# Designing an antibody Fv against a DUF4440 domain-containing protein

Target, from Cyclobacteriaceae: MKIFISLLFFFFTASQAYSQSVLPANDVKKAVNKLFEVMESGDRETLSRLLSEDLSYGHSSGLIQSKEAFVDEIIKREPIHLKNIKGREQTVSIVANTAIVRHIFVADGVMPNGEIVPVRIGNCMVWINKEGAWQLLVRQAFKLN

Starting Fv: VH: QVQLVQSGAEVKKPGSSVKVSCKASGGTFKYLLISWVRQAPGQGLEWMGWIIALLRKSNYAQKFQGRVIITADESSNTAYMELNSLKSEDTAVYYCAKDIYLLIPLDSPDYFDILDIWGQGTMVTVSS VL: DIVLTQTPLSLPVSLGDQASISCRSSQSLLHSNGNTYLHWYLQKPGQSPKLLIYKVSKRASGVPDRFSGSGSGTDFTLKISRVEAEDLGVYFCSQSVQEGTLTFGAGTKLELK

Predicted starting complex, target first:
């Protein structure tokens, strides 16, 4: 009787741990992909739902933007319009309600004069889960060698 | 279309200072990289430095380090170049010019001075 | 500093001629990002300089296709297929391979014979 109860408790505990690590990571990946889609399309409503009110959006230039400034940049397509955004070599690490996403951010930067400038930078994102929805809290880009 | 309009000609004595203005229109000033370039009479072009107003970041050519101050005023969309301790060899036309990128690519490492729009130039004459 | 040497310093032409101006750099202008940062400007008499060509071969907005740039590493050429009166002036090459190191050649004066 005790041995069977201990085994059932162990399987239940292992199942919960597996579920917490796999399903949240897939949801974070979906949120990242959705962010990239709306950064290209400029859907203000969807973009705003993906972003924490406390967003800190850091660029490799050293500029740090609030949520409002970042949203305005995306909607106005200024300083550039990003197309074909991808996160290469992406990793996701989940700690409680927080996700750390790292990837090589790759995109086509479309200048106002029509010139395509390739973008390739290191990227670190911190996502938070609020009531089942993942929101971007921090993004920091950095130059690659 | 961005346009750059500079202040008028100036005549200065040796040892004094000059402050040339460069007013931008037709773009978002804070995202521009504005360079200053001078040309002595009958001579070539000499880069002096640049400013990015949004980043409050300036860079100066080594020759002018300590004598030139480049600033920006976002409220008036105006960049300034101040050159101190003037000598007769500082007699030149002073140009402002913007980088070909209307806005600095905020995640791009390419701040490589390619100057597509130039101001009309400001003649500064230094004579005793 | 990277030194740019232009040849010739004066280029007399007739209208309709082909013109070729050389720029040689003291160091490679190839950046590790794969771009080459060599540019060409035209300064017409009494005017500000105007960008013609950037990154070796890219024409600036509004520049006619009779202007072409070529070269690599340290050796670069600007060509004008058929010189027109509006093309007369001083041509400067320029390099910006490293941030904050912008330099210019001494210029080539394109003038009528």
């Amino acid at each position: 009787m005790k041995i069977f109860i201990s085994l059932l408790f162990f399987f239940f505990t292992a199942s919960q741990a597996y579920s917490q690590s796999v399903l949240p990571a897939n949801d974070v990946k979906k949120a990242v992909n959705k962010l990239f889609e709306v950064m290209e399309s400029g859907d203000r409503e969807t973009l705003s739902r993906l972003l924490s009110e406390d967003l800190s959006y850091g660029h490799s230039s050293g500029l740090i933007q609030s949520k409002e400034a970042f949203v305005d940049e995306i909607i106005k397509r200024e300083p550039i319009h990003l197309k074909n955004i991808k996160g290469r070599e992406q990793t996701v690490s989940i700690v409680a309600n927080t996700a750390i996403v790292r990837h090589i951010f790759v995109a086509d930067g479309v200048m106002p004069n029509g010139e395509i400038v390739p973008v390739r930078i290191g990227n670190c994102m911190v996502w938070i889960n609020k009531e089942g929805a993942w929101q971007l809290l921090v993004r920091q880009a950095f130059k690659l060698n | 279309q961005v346009q750059l309009v500079q202040s008028g000609a100036e005549v200065k004595k040796p040892g004094s200072s000059v402050k040339v203005s460069c007013k931008a229109s037709g773009g978002t000033f804070k995202y521009l990289l504005i360079s200053w370039v001078r040309q002595a009479p009958g001579q070539g072009l000499e880069w002096m430095g640049w400013i990015i107003a949004l980043l409050r970041k300036s860079n100066y050519a080594q020759k002018f380090q300590g004598r030139v101050i480049i600033t920006a005023d976002e409220s008036s969309n105006t960049a300034y170049m101040e050159l101190n301790s003037l000598k007769s060899e500082d007699t030149a036309v002073y140009y402002c010019a913007k980088d070909i990128y209307l806005l600095i690519p905020l995640d791009s490492p390419d701040y490589f001075d390619i100057l597509d729009i130039w101001g009309q130039g400001t003649m500064v004459t230094v004579s005793s | 500093d990277i030194v740019l040497t232009q040849t010739p310093l004066s280029l007399p032409v007739s209208l309709g001629d082909q013109a070729s101006i050389s720029c040689r750099s003291s160091q490679s202008l190839l950046h590790s990002n794969g771009n080459t940062y060599l540019h060409w400007y035209l300064q017409k008499p009494g005017q500000s300089p105007k960008l013609l060509i950037y990154k070796v071969s890219k024409r600036a907005s509004g520049v006619p296709d009779r202007f072409s740039g070529s070269g690599s590493g340290t050796d670069f050429t600007l060509k004008i297929s058929r010189v027109e009166a509006e093309d007369l002036g001083v041509y400067f090459c320029s390099q910006s391979v490293q941030e904050g190191t912008l330099t210019f050649g001494a210029g080539t004066k394109l003038e009528l014979k």

Binder residues carry H: or L: for the heavy or light chain, and target residues have no prefix. Numbering is sequential along each chain, not by an antibody scheme. All structures and outcomes here are computed predictions, plausible but unverified by experiment.

The site spans several strands and loops. Initially, H:L54 and H:L55 of CDR-H2 rest on L63, while CDR-H3 reaches H59, S60, S61, E78, P79, M111 and R139, among others. The light chain meets E115.

## The patch around L63 and P79

Together, H:L54F, H:L55F, H:Y101K and H:L106G are predicted to compromise affinity severely. The original leucines all contact L63, with H:L106 also against H59 and P79, and H:Y101 covers M111 and V117. The variant has no reliable placement on the target. Losing hydrophobic surface in CDR-H3 while enlarging CDR-H2 could explain this, but the effects cannot be separated.

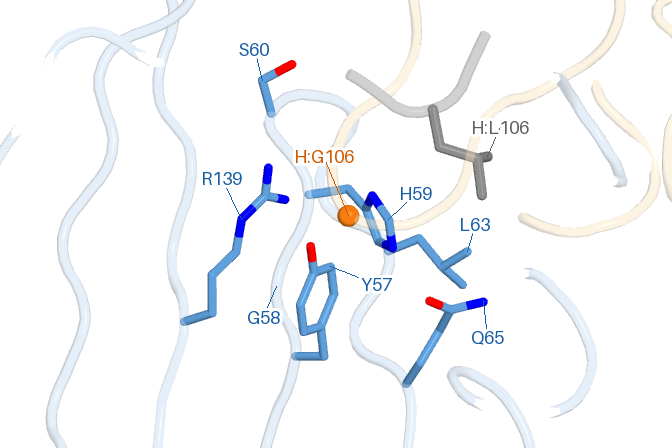
H:L106G overlaid on the earlier design's pose near H59, S60 and L63, with the old side chain gray, the new one orange and target residues blue. Throughout, dashed lines are the polar contacts of just the one model drawn; the text follows the consensus of the predictions, so the two can differ.

The H:L54I, H:L103G variant is a better predicted binder than the starting design. Isoleucine keeps the L63 contact, while glycine gives up leucine's packing on E78 and P79 and only grazes P79. The gain could reflect a better fit at H:54 or more backbone freedom in CDR-H3. Both substitutions carry forward.

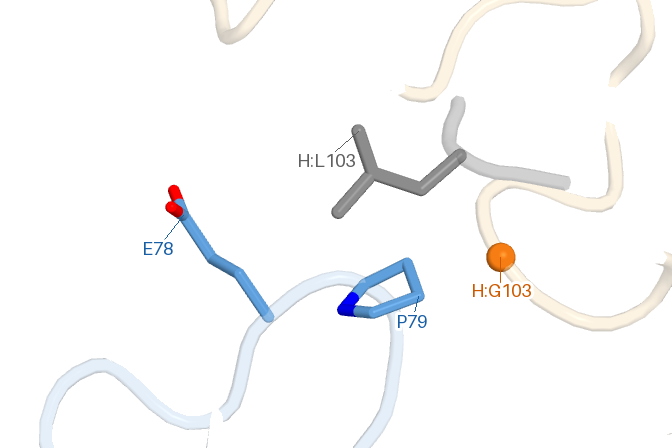
H:L103G beside E78 and P79.

Take H:I54L, H:Y101F, H:G103F and H:L106F next. They hurt predicted binding badly. H:L54 still meets L63, but H:F101 lacks the tyrosine hydroxyl and loses a hydrogen bond to E115. H:F103 lies on S61, and H:F106 trades L63 and P79 for I80 and L82. H:D107 also loses H59 and its salt bridge to R139, suggesting that the added rings displace the loop.

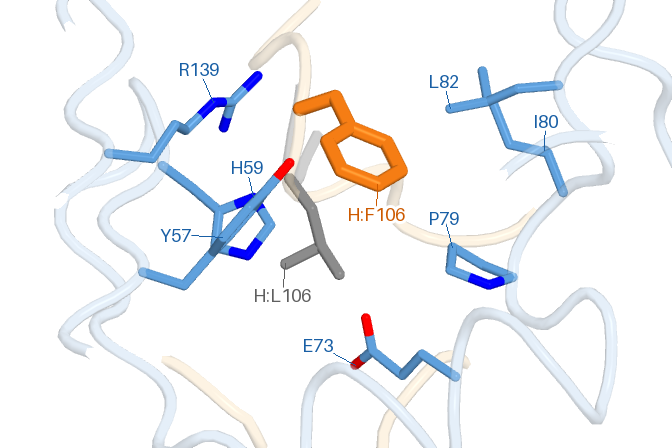
H:L106F among H59, P79, I80 and L82.

## The edge from M111 to E115, and the loops behind it

If H:I100V, H:L102N, H:S108N and L:K55R are introduced, binding is expected to improve. H:V100 makes a backbone hydrogen bond to N113, which isoleucine only brushed, and H:Y101 gains a backbone bond there too. H:102 and H:108 touch the target lightly before and after, and arginine preserves the E115 salt bridge. Better seating against N113 may explain the gain, though no substitution can be credited individually. All four are kept.

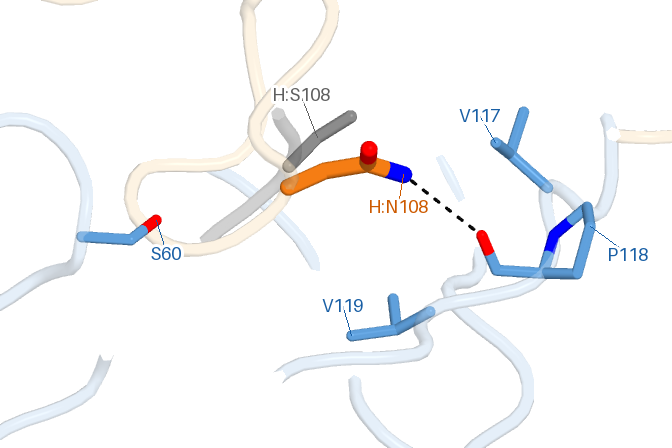
H:S108N near S60, V117 and V119.

In the L:L102K variant, the modelled bond with the target is much weaker than in the best design so far. Neither residue at this CDR-L3 position makes a lasting target contact, yet the backbone bonds to N113 disappear, as does the packing of H:P109 on K143. Direct contacts don't explain this. Perhaps a charge here disturbs the support for CDR-H3.

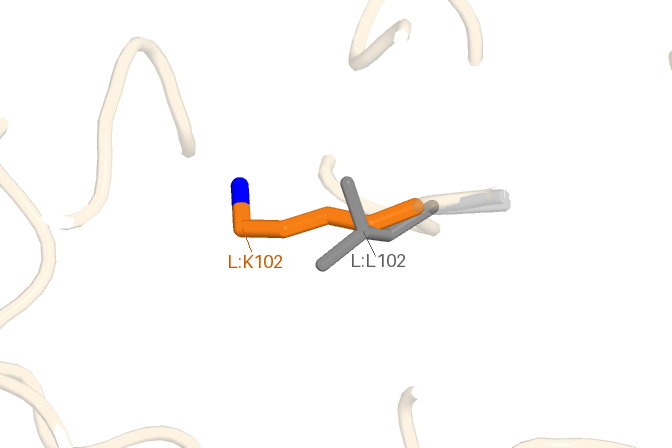
L:L102K, with the old binder overlaid on the new pose and no target residue close enough to draw.

The H:D110F substitution boosts predicted affinity. This CDR-H3 aspartate has no stable partner on the target, whereas phenylalanine packs against M111, whose flexible, nonpolar side chain suits an aromatic ring. Nearby, H:N108 gains a backbone bond to S60 as H:D107 loses one, and H:P109 moves from K143 to S61. The new hydrophobic contact probably drives the gain, and this becomes the best design so far.

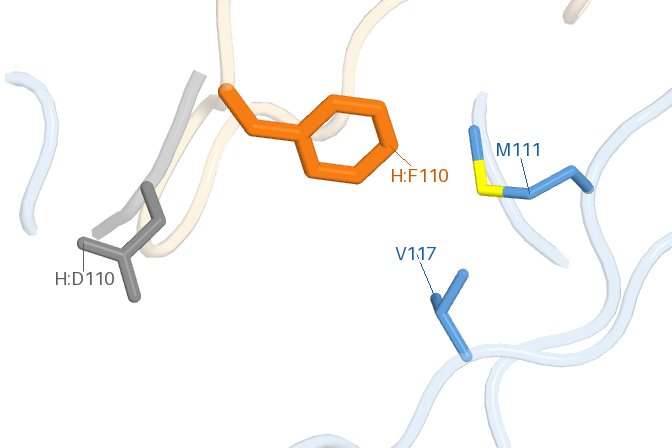
H:D110F beside M111 and V117.

## The surface around H59 and P79

With H:L106F alone, the variant is a far worse predicted binder than the best design so far. Like leucine, phenylalanine contacts H59, L63 and P79 and keeps the backbone bonds to S61. Farther away, however, the N113 bonds vanish and H:P105 leaves M111. The ring seems to fit locally only at the expense of the rest of the loop.

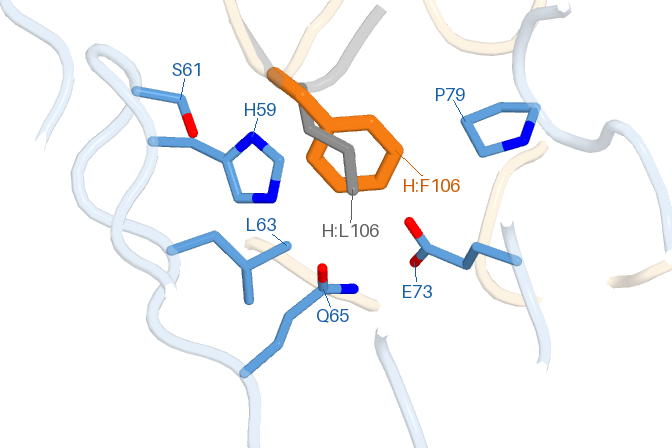
H:L106F near H59, S61, L63 and P79.

Consider H:Y31W, H:I54K, H:N102I and L:Y54N. They greatly weaken predicted binding. Beforehand, H:Y31 in CDR-H1 hydrogen-bonds to E73 and lies along E78 and P79, H:I54 meets L63, H:N102 meets P112, and framework L:Y54 hydrogen-bonds to E115. Afterwards, no dependable arrangement emerges. Removing both tyrosine hydroxyls and putting a charge beside L63 are plausible causes.

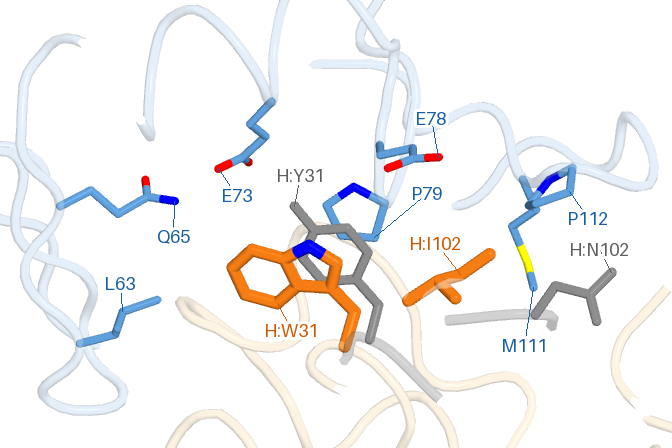
H:Y31W and H:N102I with E73, E78, P79 and P112.

If H:G103M and L:K58S go in, binding is predicted to weaken. Methionine reaches E78, P79 and P112, where glycine only skimmed M111. Serine in CDR-L2 loses lysine's salt bridge to E115, and the N113 bonds and L:Y54's packing on E115 also go. Either substitution could be responsible, but the extra packing at H:103 does not rescue the pair.

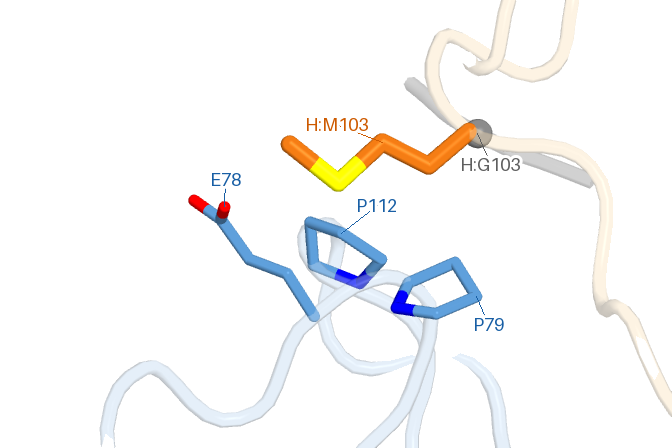
H:G103M beside E78, P79 and P112.

In the H:D107T variant, the predicted bond with the target is far weaker. Aspartate pairs with R139, hydrogen-bonds to H59 and the S60 backbone, and packs on H59 and I121. Neutral threonine cannot form the salt bridge and sits only loosely in this site. The N113 bonds are lost too, so the carboxylate probably helps position the whole loop.

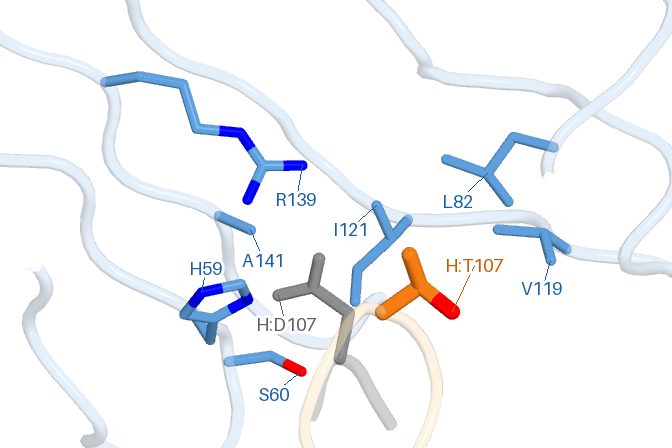
H:D107T near H59, S60, I121 and R139.

The combination H:Y31N, H:N102R, H:L106Q and H:D107Q sharply compromises predicted affinity. It replaces the residues facing E73 and P112, the leucine against L63 and P79, and the charged partner of R139. No convincing complex results. Losing the aspartate may be enough, given the threonine result, although the other substitutions could contribute.

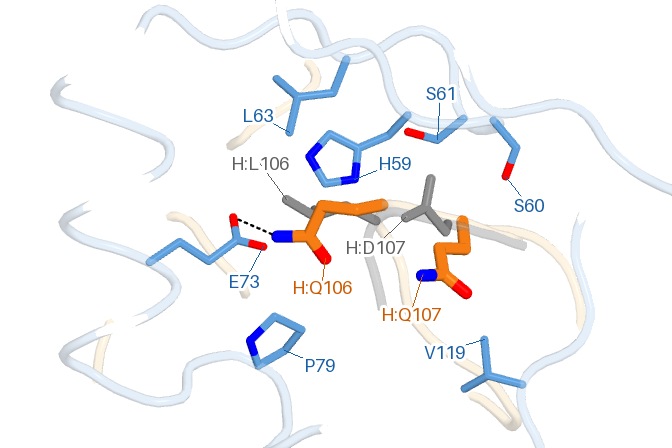
H:L106Q and H:D107Q near H59, S60, S61, L63 and P79.

## Contacts around I121, I80 and M111

The H:Y31R, H:N108F, H:D113I, L:R55K variant is computed to bind much less well than the best design so far. H:R31 replaces the hydrogen bond to E73 with a salt bridge, but no longer packs on E73 or E78. H:F108 finds V117, abandoning asparagine's hydrogen bonds to S60 and the R120 backbone and its contact with I121. H:113 stays off the target, and L:K55 still pairs with E115. H:T28 also loses its bond to E78. The new contacts apparently cannot make up for those lost.

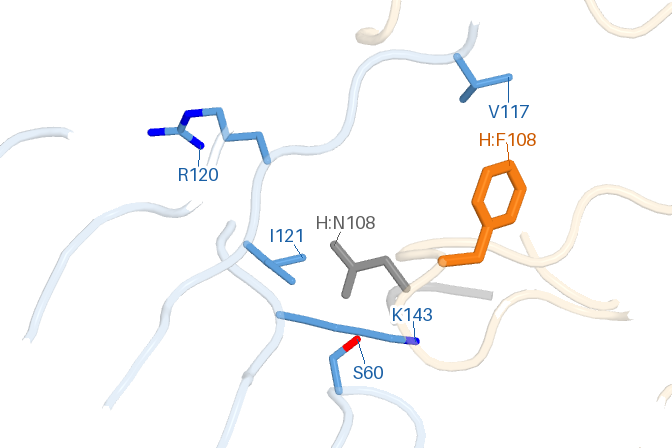
H:N108F near S60, V117, R120 and I121.

Now for H:I54M, H:Y101L, H:P105K and L:R55K. They hurt modelled binding considerably. H:M54 retains L63 and L:K55 retains its salt bridge. H:L101 keeps M111 but loses E115 and the N113 backbone bond, while H:K105 keeps I80 but loses M111. L:Y54's hydrogen bond to E115 goes as well. Tyrosine's broad ring and proline's rigidity may both help seat the loop.

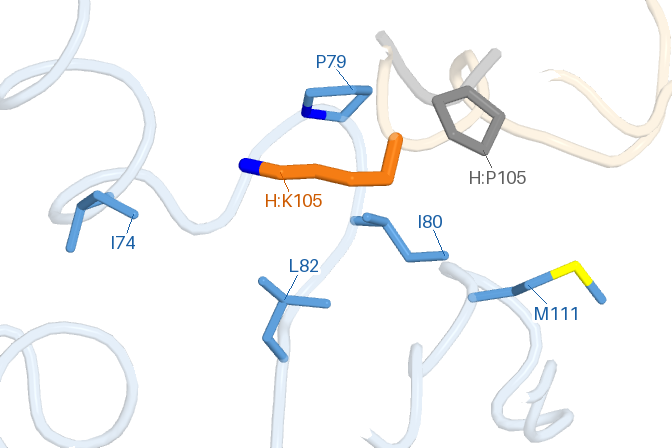
H:P105K near P79, I80 and M111.

If H:Y101K and H:N102S are introduced, binding is expected to drop steeply. Lysine keeps none of tyrosine's contacts with M111, N113 and E115, despite the potential charge pairing with that glutamate. Serine loses P112 and just grazes M111. Neighbouring contacts fall away too, and a new salt bridge from L:E99 to K143 does not compensate. Loss of the ring is a likely contributor.

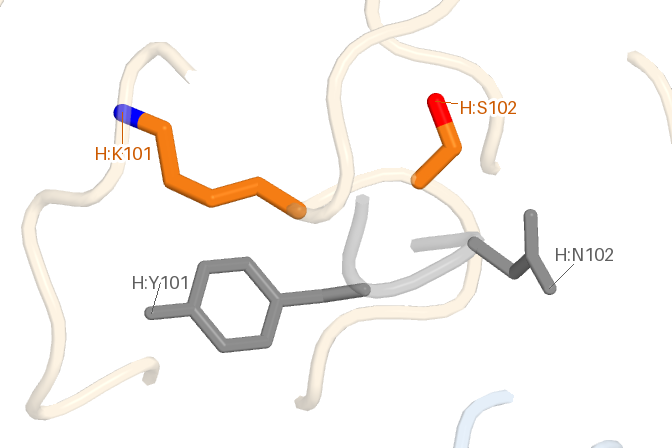
H:Y101K and H:N102S, with the old binder overlaid on the new pose and no target residue close enough to draw.

## The whole interface

The best design overall carries H:L54I, H:I100V, H:L102N, H:L103G, H:S108N, H:D110F and L:K55R. It is predicted to bind far better than the starting Fv, with a confidently modelled interface.

Final Fv: VH: QVQLVQSGAEVKKPGSSVKVSCKASGGTFKYLLISWVRQAPGQGLEWMGWIIAILRKSNYAQKFQGRVIITADESSNTAYMELNSLKSEDTAVYYCAKDVYNGIPLDNPFYFDILDIWGQGTMVTVSS VL: DIVLTQTPLSLPVSLGDQASISCRSSQSLLHSNGNTYLHWYLQKPGQSPKLLIYRVSKRASGVPDRFSGSGSGTDFTLKISRVEAEDLGVYFCSQSVQEGTLTFGAGTKLELK

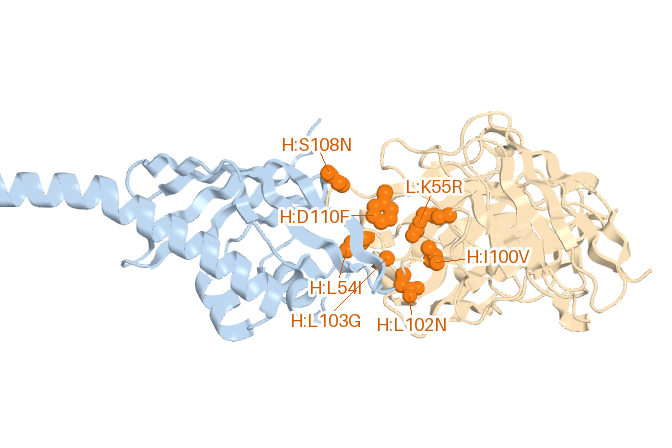
The final complex, with the target pale blue, the binder pale orange and side chains that differ from the start as orange spheres.

The predictions most clearly favor aspartate at H:107 for H59 and R139, leucine over phenylalanine at H:106 for L63 and P79, and phenylalanine over aspartate at H:110 for M111. They also favor keeping leucine at L:102, away from the target.

Combined substitutions give less certain support to aliphatic residues at H:54 and H:55, tyrosines at H:31 and H:101, glycine at H:103, proline at H:105 and asparagine at H:108. The same goes for surrounding E115 with L:Y54 and basic residues at L:55 and L:58.

Avoid neutralizing H:107, crowding H:106 or charging L:102. Watch the backbone bonds from H:100 and H:101 to N113, which repeatedly disappear in weaker predicted binders, even when the substitution lies elsewhere.